# Nanobody edits against a bacterial acyl-CoA hydrolase

The target was a bacterial acyl-CoA hydrolase, an enzyme that cleaves the thioester bond of acyl-CoA. The sequence used may represent a single domain.

Target sequence: MTEVKGKTANESRVFKTSRVFPTDLNDHNTLFGGKILAEMDMVASISASRHSRKECVTASMDWVDFLHPVRSSDCVSYESFVIWTGRTSMEVFVKVVAEDLISGEKRIAATSFVTFVALSKENNPVPVPRVTCRTASYT

The site lay mostly on the target's strands, where Phe81, Ile83, Trp84, Phe93, Ile108 and Phe113 formed a hydrophobic surface alongside the charged Lys95. Target loops added Arg13, Trp63, Asp65 and Leu67.

Starting nanobody: DVQLQESGGGLVQAGGSLRLSCAASGSVLDFDVMGWWRQAPGKEREFVARITFGGIIHLADSVKGRFTISIDSAENTLALQMNRLKPEDTAVYYCFAVNNAAYWGQGTQVTVSS

Computed backbone of the complex, before any changes:
Amino acid sequence: MTEVKGKTANESRVFKTSRVFPTDLNDHNTLFGGKILAEMDMVASISASRHSRKECVTASMDWVDFLHPVRSSDCVSYESFVIWTGRTSMEVFVKVVAEDLISGEKRIAATSFVTFVALSKENNPVPVPRVTCRTASYT
Amino acid sequence: DVQLQESGGGLVQAGGSLRLSCAASGSVLDFDVMGWWRQAPGKEREFVARITFGGIIHLADSVKGRFTISIDSAENTLALQMNRLKPEDTAVYYCFAVNNAAYWGQGTQVTVSS
């Protein structure tokens, strides 16, 4: 059996929590979608680098779903981890949660899937470890 | 922990239909995302369809208009209805689910003959 050392999704998990800054709000006092996208890409890039231990480039940011607005009164949290790998590529799932700091009510504000390619120092695509699931039994 | 088991694969002639099911040992309603990926011989695994929290559906361009993804909460299954099948749909189809971890099924073979 040829083994490729794999990594669990948890080994690439990133959390970031922040307040909403006034300069990032639109006219309706909600967080700009572009800011959410930038933060999602940043946390996802860290997940990709943790998984591959390589410099990574964003290949695509696909199927961004904005589900609920993030208001100035919210705390915003980003969670990302690698869910799938090709030979040199990684798909990173990102979940954004808004929390009303007064009531404690939470809701999913956005989700996305971001694809990264791992690069050598010469900027060539290089292999990445596989993602292993909790059910590790194979035949 | 969570186990995913696919069923419903098989051999079908081009133009035919198949319905894949994925049974989960936990509640399908507790996942942030569920979906289907496939792997054809000699190719990398590719995205087919997913359904996210709140019922938002994403389909690969190659299957739009032909495949439908749904959750059957009464049966506690994820389903993929595949219509107007083509030989290029031949692959092993994998059920996929995400919450605080990622889970994959063992796969079910779909073979579409011309």

Residues are numbered sequentially along each chain, without an antibody numbering scheme. All structures and binding effects described here were model predictions, and experiments might show something different. Each mutant was made from, and compared with, the current lead, which at first was the starting nanobody.

## CDR contacts with the target's loops and strands

The first mutant changed Asn100 to Thr in CDR3, where the backbone formed a hydrogen bond with target Arg13. The edit was computed to be neutral and was not kept. Thr100 made the same bond, probably because a main-chain contact asks little of the side chain.

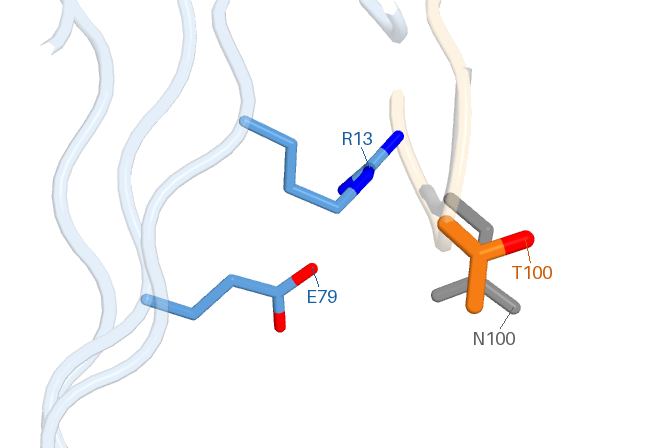
Asn100 to Thr near target Arg13 and Glu79, with the old side chain in gray, the new one in orange and target residues in blue. Only one of the repeated predictions is pictured each time, with dashes for its possible hydrogen bonds; the text counts only contacts that most of the models share.

In CDR2, Ile56, which rested against target Leu67, was changed to Leu. The computed effect was neutral, so Ile56 stayed. Leu56 touched target Asp65 as well as Leu67, but the two similar aliphatic side chains apparently served equally well.

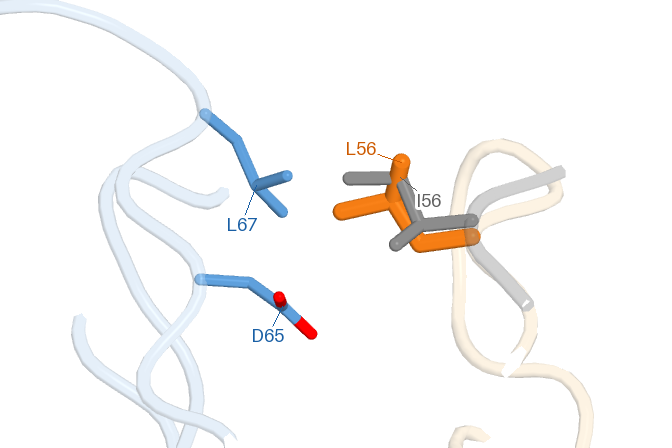
Ile56 to Leu beside target Asp65 and Leu67.

One mutant combined Val33 to Ile in CDR1, Ile56 to Tyr in CDR2 and Phe96 to Ile in CDR3. On the target, Val33 had touched Phe93 and Phe113, Ile56 had touched Leu67, and Phe96 had touched Ile83. The set was computed to make little difference and was dropped. Ile33 and Tyr56 kept the same partners, while Ile96 met target Trp84 instead. These positions seemed to tolerate some hydrophobic exchange, although opposing effects could have cancelled.

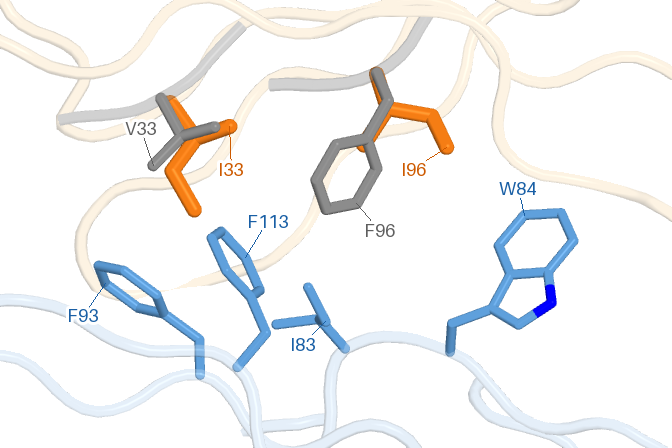
Val33 to Ile and Phe96 to Ile among target Ile83, Trp84, Phe93 and Phe113.

Phe53 to Ile was paired with Ile57 to Leu, both in CDR2. Phe53 had leaned on target Ile108, whereas Ile57 had no lasting contact. This pair was computed to be favorable, and the mutant became the current lead. Ile53 nestled among target Leu67, Lys95, Ile108 and Thr111, and binder Thr52 and His58 both reached target Phe113. Leu57 stayed off the target. The compact, branched side chain may have fitted this patch better than a flat ring, but neither edit was tested alone.

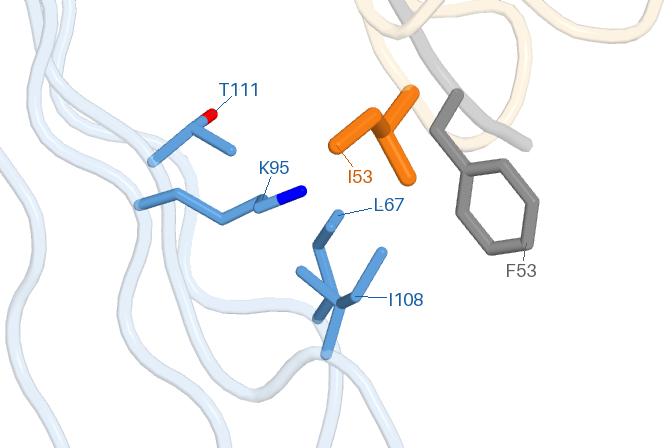
Phe53 to Ile with target Leu67, Lys95, Ile108 and Thr111.

## The aromatic face and its borders

The next mutant carried Arg50 to Ser in CDR2 and Asn100 to His. In the current lead, Arg50 lay against target Trp63 and Phe113 and formed a salt bridge with Glu91, while Asn100 held its backbone bond to target Arg13. The combination was computed to be unfavorable and was discarded. His100 kept the bond, but Ser50 had no stable partner. The nanobody shifted, gaining some contacts and losing others, including that of Ile53 with target Leu67. Serine was probably too small to cover the two aromatic rings.

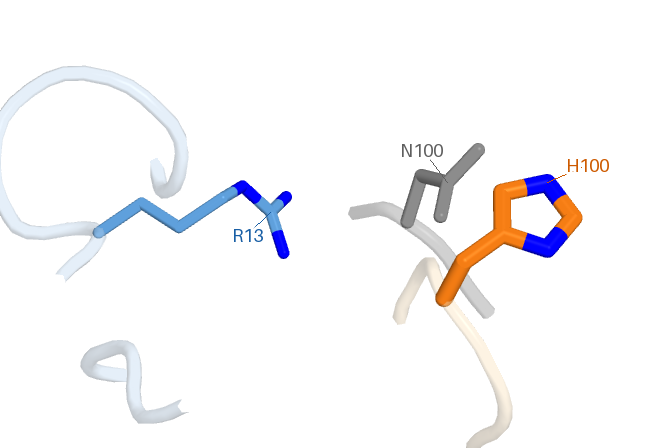
Asn100 to His beside target Arg13.

Ile53 to Phe was tried with Leu59 to Trp in CDR2 and Ala101 to Tyr in CDR3. Ile53 had occupied the patch around target Ile108, Leu59 had grazed target Trp63, and Ala101 had just reached target Ala9, Arg13 and Phe81. Computed to be strongly unfavorable, the mutant was set aside. Phe53 retained target Leu67 and Ile108 but lost Lys95 and Thr111. Trp59 remained peripheral, and Tyr101 met target Asn10. This was consistent with a preference for Ile at position 53, though either of the other large rings could have contributed.

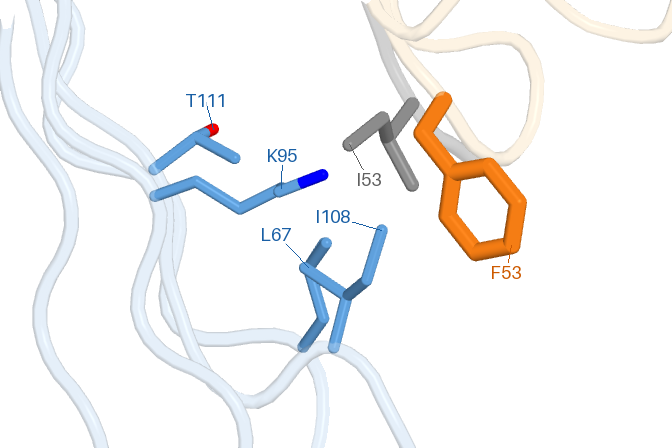
Ile53 to Phe with target Leu67, Lys95, Ile108 and Thr111.

In CDR1, Asp32 to Ala accompanied Val33 to Tyr. Asp32 had touched target Phe93 and formed a salt bridge with Lys95, and Val33 had sat against target Phe93 and Phe113. The pair was computed to be highly unfavorable and was not kept. The nanobody could no longer be placed reliably, so its new contacts were unknown. Loss of the charge pair and crowding by tyrosine were both plausible causes.

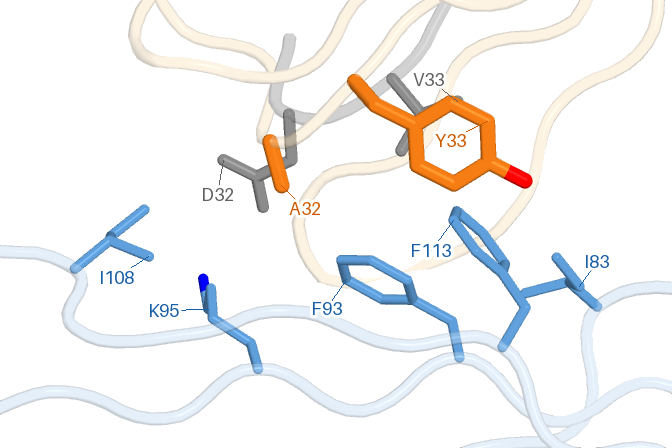
Val33 to Tyr and Asp32 to Ala with target Ile83, Phe93, Lys95, Ile108 and Phe113.

Asn100, bonded through its backbone to target Arg13, was next changed to Gln. This was computed to be neutral, leaving the current lead in place. The bond persisted, again suggesting a tolerant position. Framework Glu44 gained contacts with target Gly86 and Arg87, to no evident benefit.

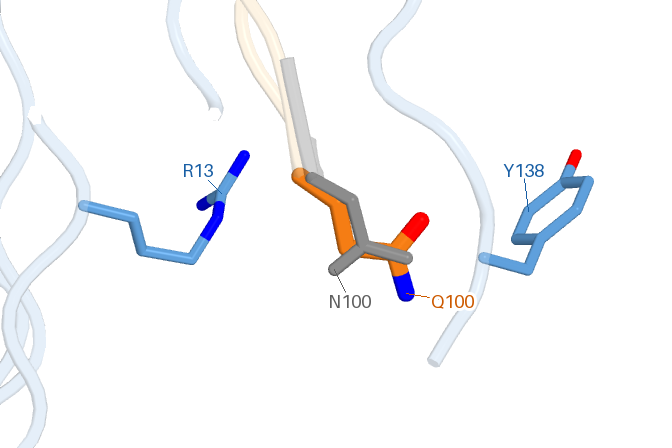
Asn100 to Gln near target Arg13 and Tyr138.

Another mutant joined Val33 to Leu, Ile53 to Gln and, in CDR3, Tyr103 to Phe. Val33 had contacted target Phe93 and Phe113, Ile53 had filled the patch around target Ile108, and Tyr103 by then had no persistent partner. The result was computed to be strongly unfavorable, and the edits were dropped. No dependable binding geometry emerged. A polar amide may have suited the largely nonpolar patch poorly, or leucine may have crowded the target's rings.

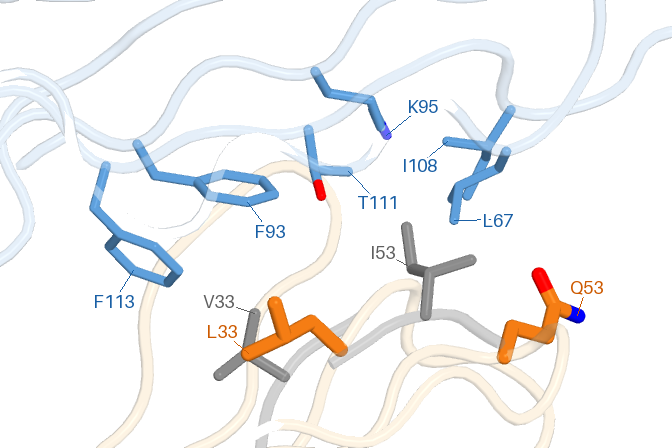
Ile53 to Gln and Val33 to Leu with target Leu67, Phe93, Lys95, Ile108, Thr111 and Phe113.

Arg50 to Glu, Phe96 to Tyr and Tyr103 to Ile were made together. Arg50 had spanned target Trp63, Phe113 and Glu91, Phe96 had rested on target Ile83, and Tyr103 had lacked a regular contact. The trio was computed to be very unfavorable and was not carried forward. The nanobody's placement was too uncertain to assign contacts. Glu50 could have put a negative charge near target Glu91 while covering less aromatic surface, but its effect was not isolated.

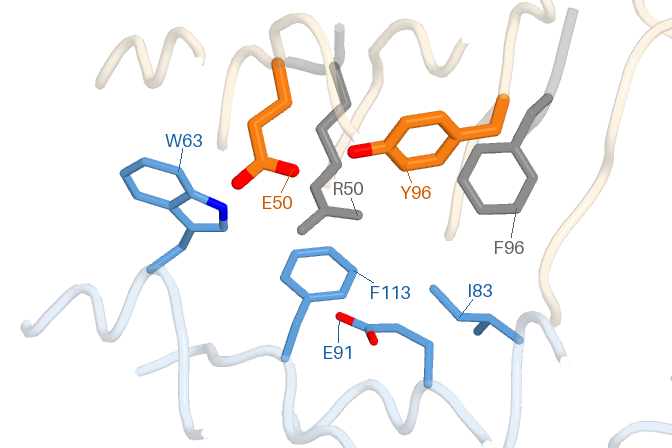
Arg50 to Glu and Phe96 to Tyr with target Trp63, Ile83, Glu91 and Phe113.

## CDR3 over target Phe81 and Ile83

Within CDR3, Asn99 to Gln was combined with Ala102 to Lys. Asn99 had brushed target Phe81, and Ala102 had sat on target Ile83. This mutant was computed to be unfavorable, so the current lead stood. Lys102 kept the Ile83 contact and added hydrogen bonds to the backbones of target Ile83 and Arg134. However, binder Phe96 left target Ile83, Ile53 left target Lys95, and His58 lost its hydrogen bond to target Asp65. Accommodating the long lysine may have cost more than its new bonds returned.

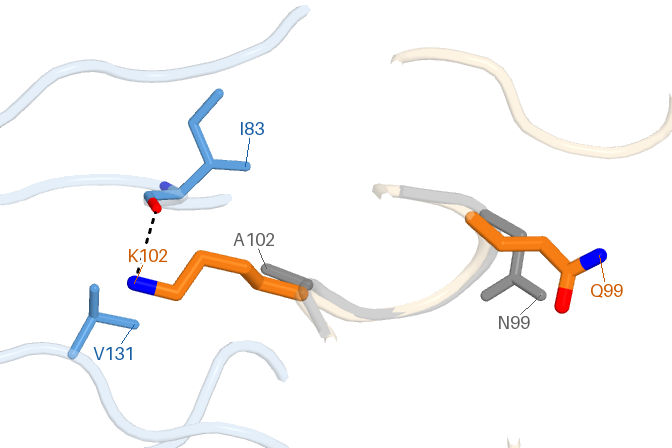
Ala102 to Lys and Asn99 to Gln with target Ile83 and Val131.

Val98 to Gln and Ala101 to Val came with Arg50 to Asn. Val98 had pressed against target Phe81 and Phe93, Ala101 had skimmed target Ala9, Arg13 and Phe81, and Arg50 had engaged target Trp63, Phe113 and Glu91. Together they were computed to be strongly unfavorable and were discarded. With no trustworthy arrangement of the complex, the cause stayed open, though polar amides at both aromatic patches were a likely burden.

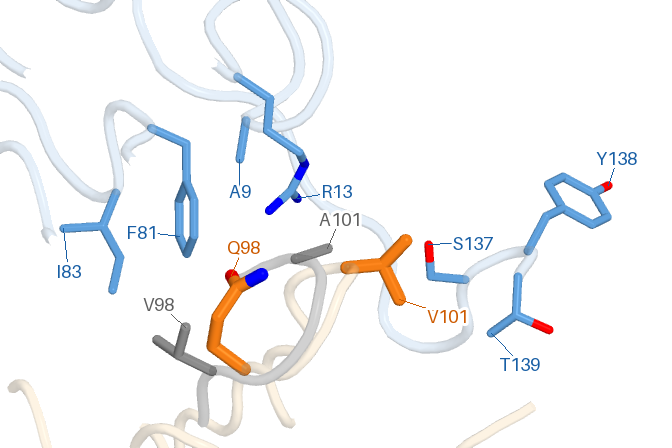
Val98 to Gln and Ala101 to Val with target residues including Ala9, Arg13, Phe81, Ile83 and Tyr138.

Asn99, in glancing contact with target Phe81, was then changed to Gln alone. The edit was computed to be favorable and entered the current lead. Gln99 also only brushed Phe81, so the contacts did not explain the gain. The result did point to Lys102 as the liability in the earlier pairing.

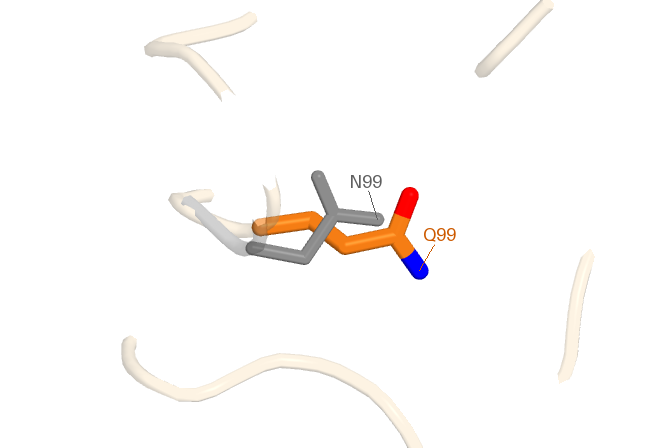
Asn99 to Gln, with no target residue close enough to be drawn.

## CDR2 beside target Trp63 and Asp65

A further mutant carried Arg50 to Leu, Thr52 to Asn and Asn100 to Gln. In the current lead, Arg50 paired with target Glu91, both Arg50 and Thr52 touched target Phe113, and the Asn100 backbone bonded to target Arg13. The set was computed to be favorable, and all three edits were kept. Leu50 covered target Trp63 and Phe113, Asn52 hydrogen-bonded to target Asp65, and Gln100 touched target Tyr138 while keeping its backbone bond. The nanobody shifted, bringing His58 against target Asp65 and Phe96 against target Trp84, while Ile53 lost target Leu67 and Lys95 and His58 lost target Phe113.

The salt bridge was therefore dispensable in this setting. Arginine's aliphatic stem and leucine can both offer nonpolar surface that Ser, Glu and Asn largely lack, which may be what position 50 needed. Gln100 alone had been neutral earlier, hinting that the gain came from CDR2, but the effects of Leu50 and Asn52 could not be separated.

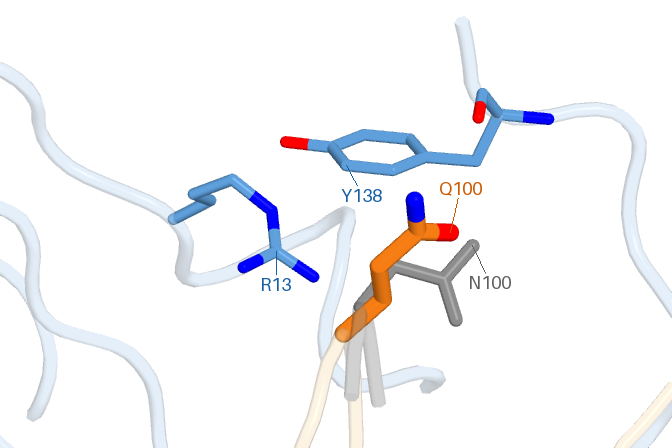
Asn100 to Gln with target Arg13 and Tyr138.

His58, which lay against target Trp63 and Asp65 and hydrogen-bonded to the latter, was changed to Val. This single edit was computed to be strongly unfavorable and was not kept. Val58 touched only Trp63, the nanobody moved, and Phe96 lost target Trp84. Histidine probably suited this boundary because its ring could both lie against an aromatic neighbor and donate a hydrogen bond to a carboxylate.

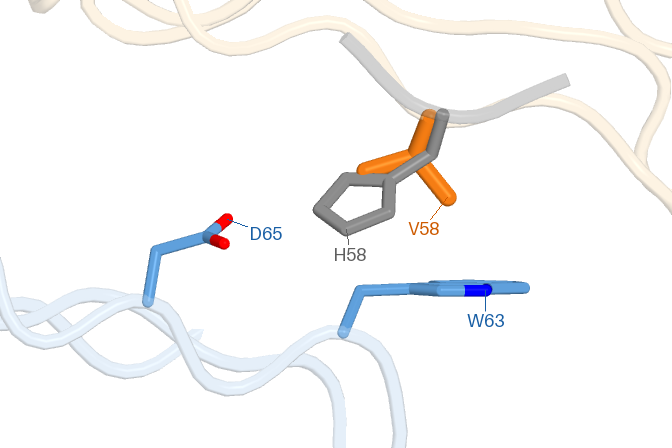
His58 to Val beside target Trp63 and Asp65.

## The whole interface

The best design carried Arg50 to Leu, Thr52 to Asn, Phe53 to Ile, Ile57 to Leu, Asn99 to Gln and Asn100 to Gln. It was computed to be far more favorable than the starting nanobody, and its interface was predicted with confidence.

Final nanobody: DVQLQESGGGLVQAGGSLRLSCAASGSVLDFDVMGWWRQAPGKEREFVALINIGGILHLADSVKGRFTISIDSAENTLALQMNRLKPEDTAVYYCFAVQQAAYWGQGTQVTVSS

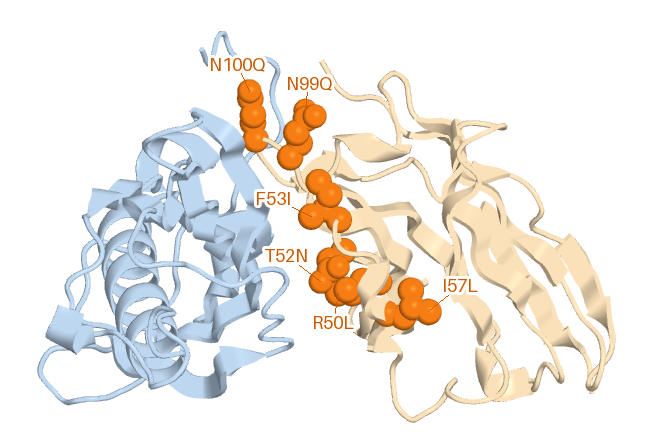
The final complex, with the target in pale blue, the nanobody in pale orange and side chains that differ from the start as orange spheres.

The predictions favored modestly sized hydrophobic side chains over the target's nonpolar face: binder Val33 on Phe93 and Phe113, Leu50 on Trp63 and Phe113, Ile53 on Ile108, Val98 on Phe81 and Phe93, and Ala102 on Ile83. Binder aromatics met the target's tryptophans, with Trp37 and Phe96 on Trp84 and Phe47 on Trp63. Polar binder residues matched the charged ones, with Asp32 at target Lys95 and both Asn52 and His58 at target Asp65. Single edits supported His58 and Gln99 most directly, whereas binder positions 56 and 100 accepted several side chains.

The predictions argued against Val at binder position 58 and Lys at 102. With less certainty, because the edits came in groups, they also disfavored short polar or acidic residues at 50, Gln at 53 or 98, large rings at 33 or 53, and removal of the Asp32 charge.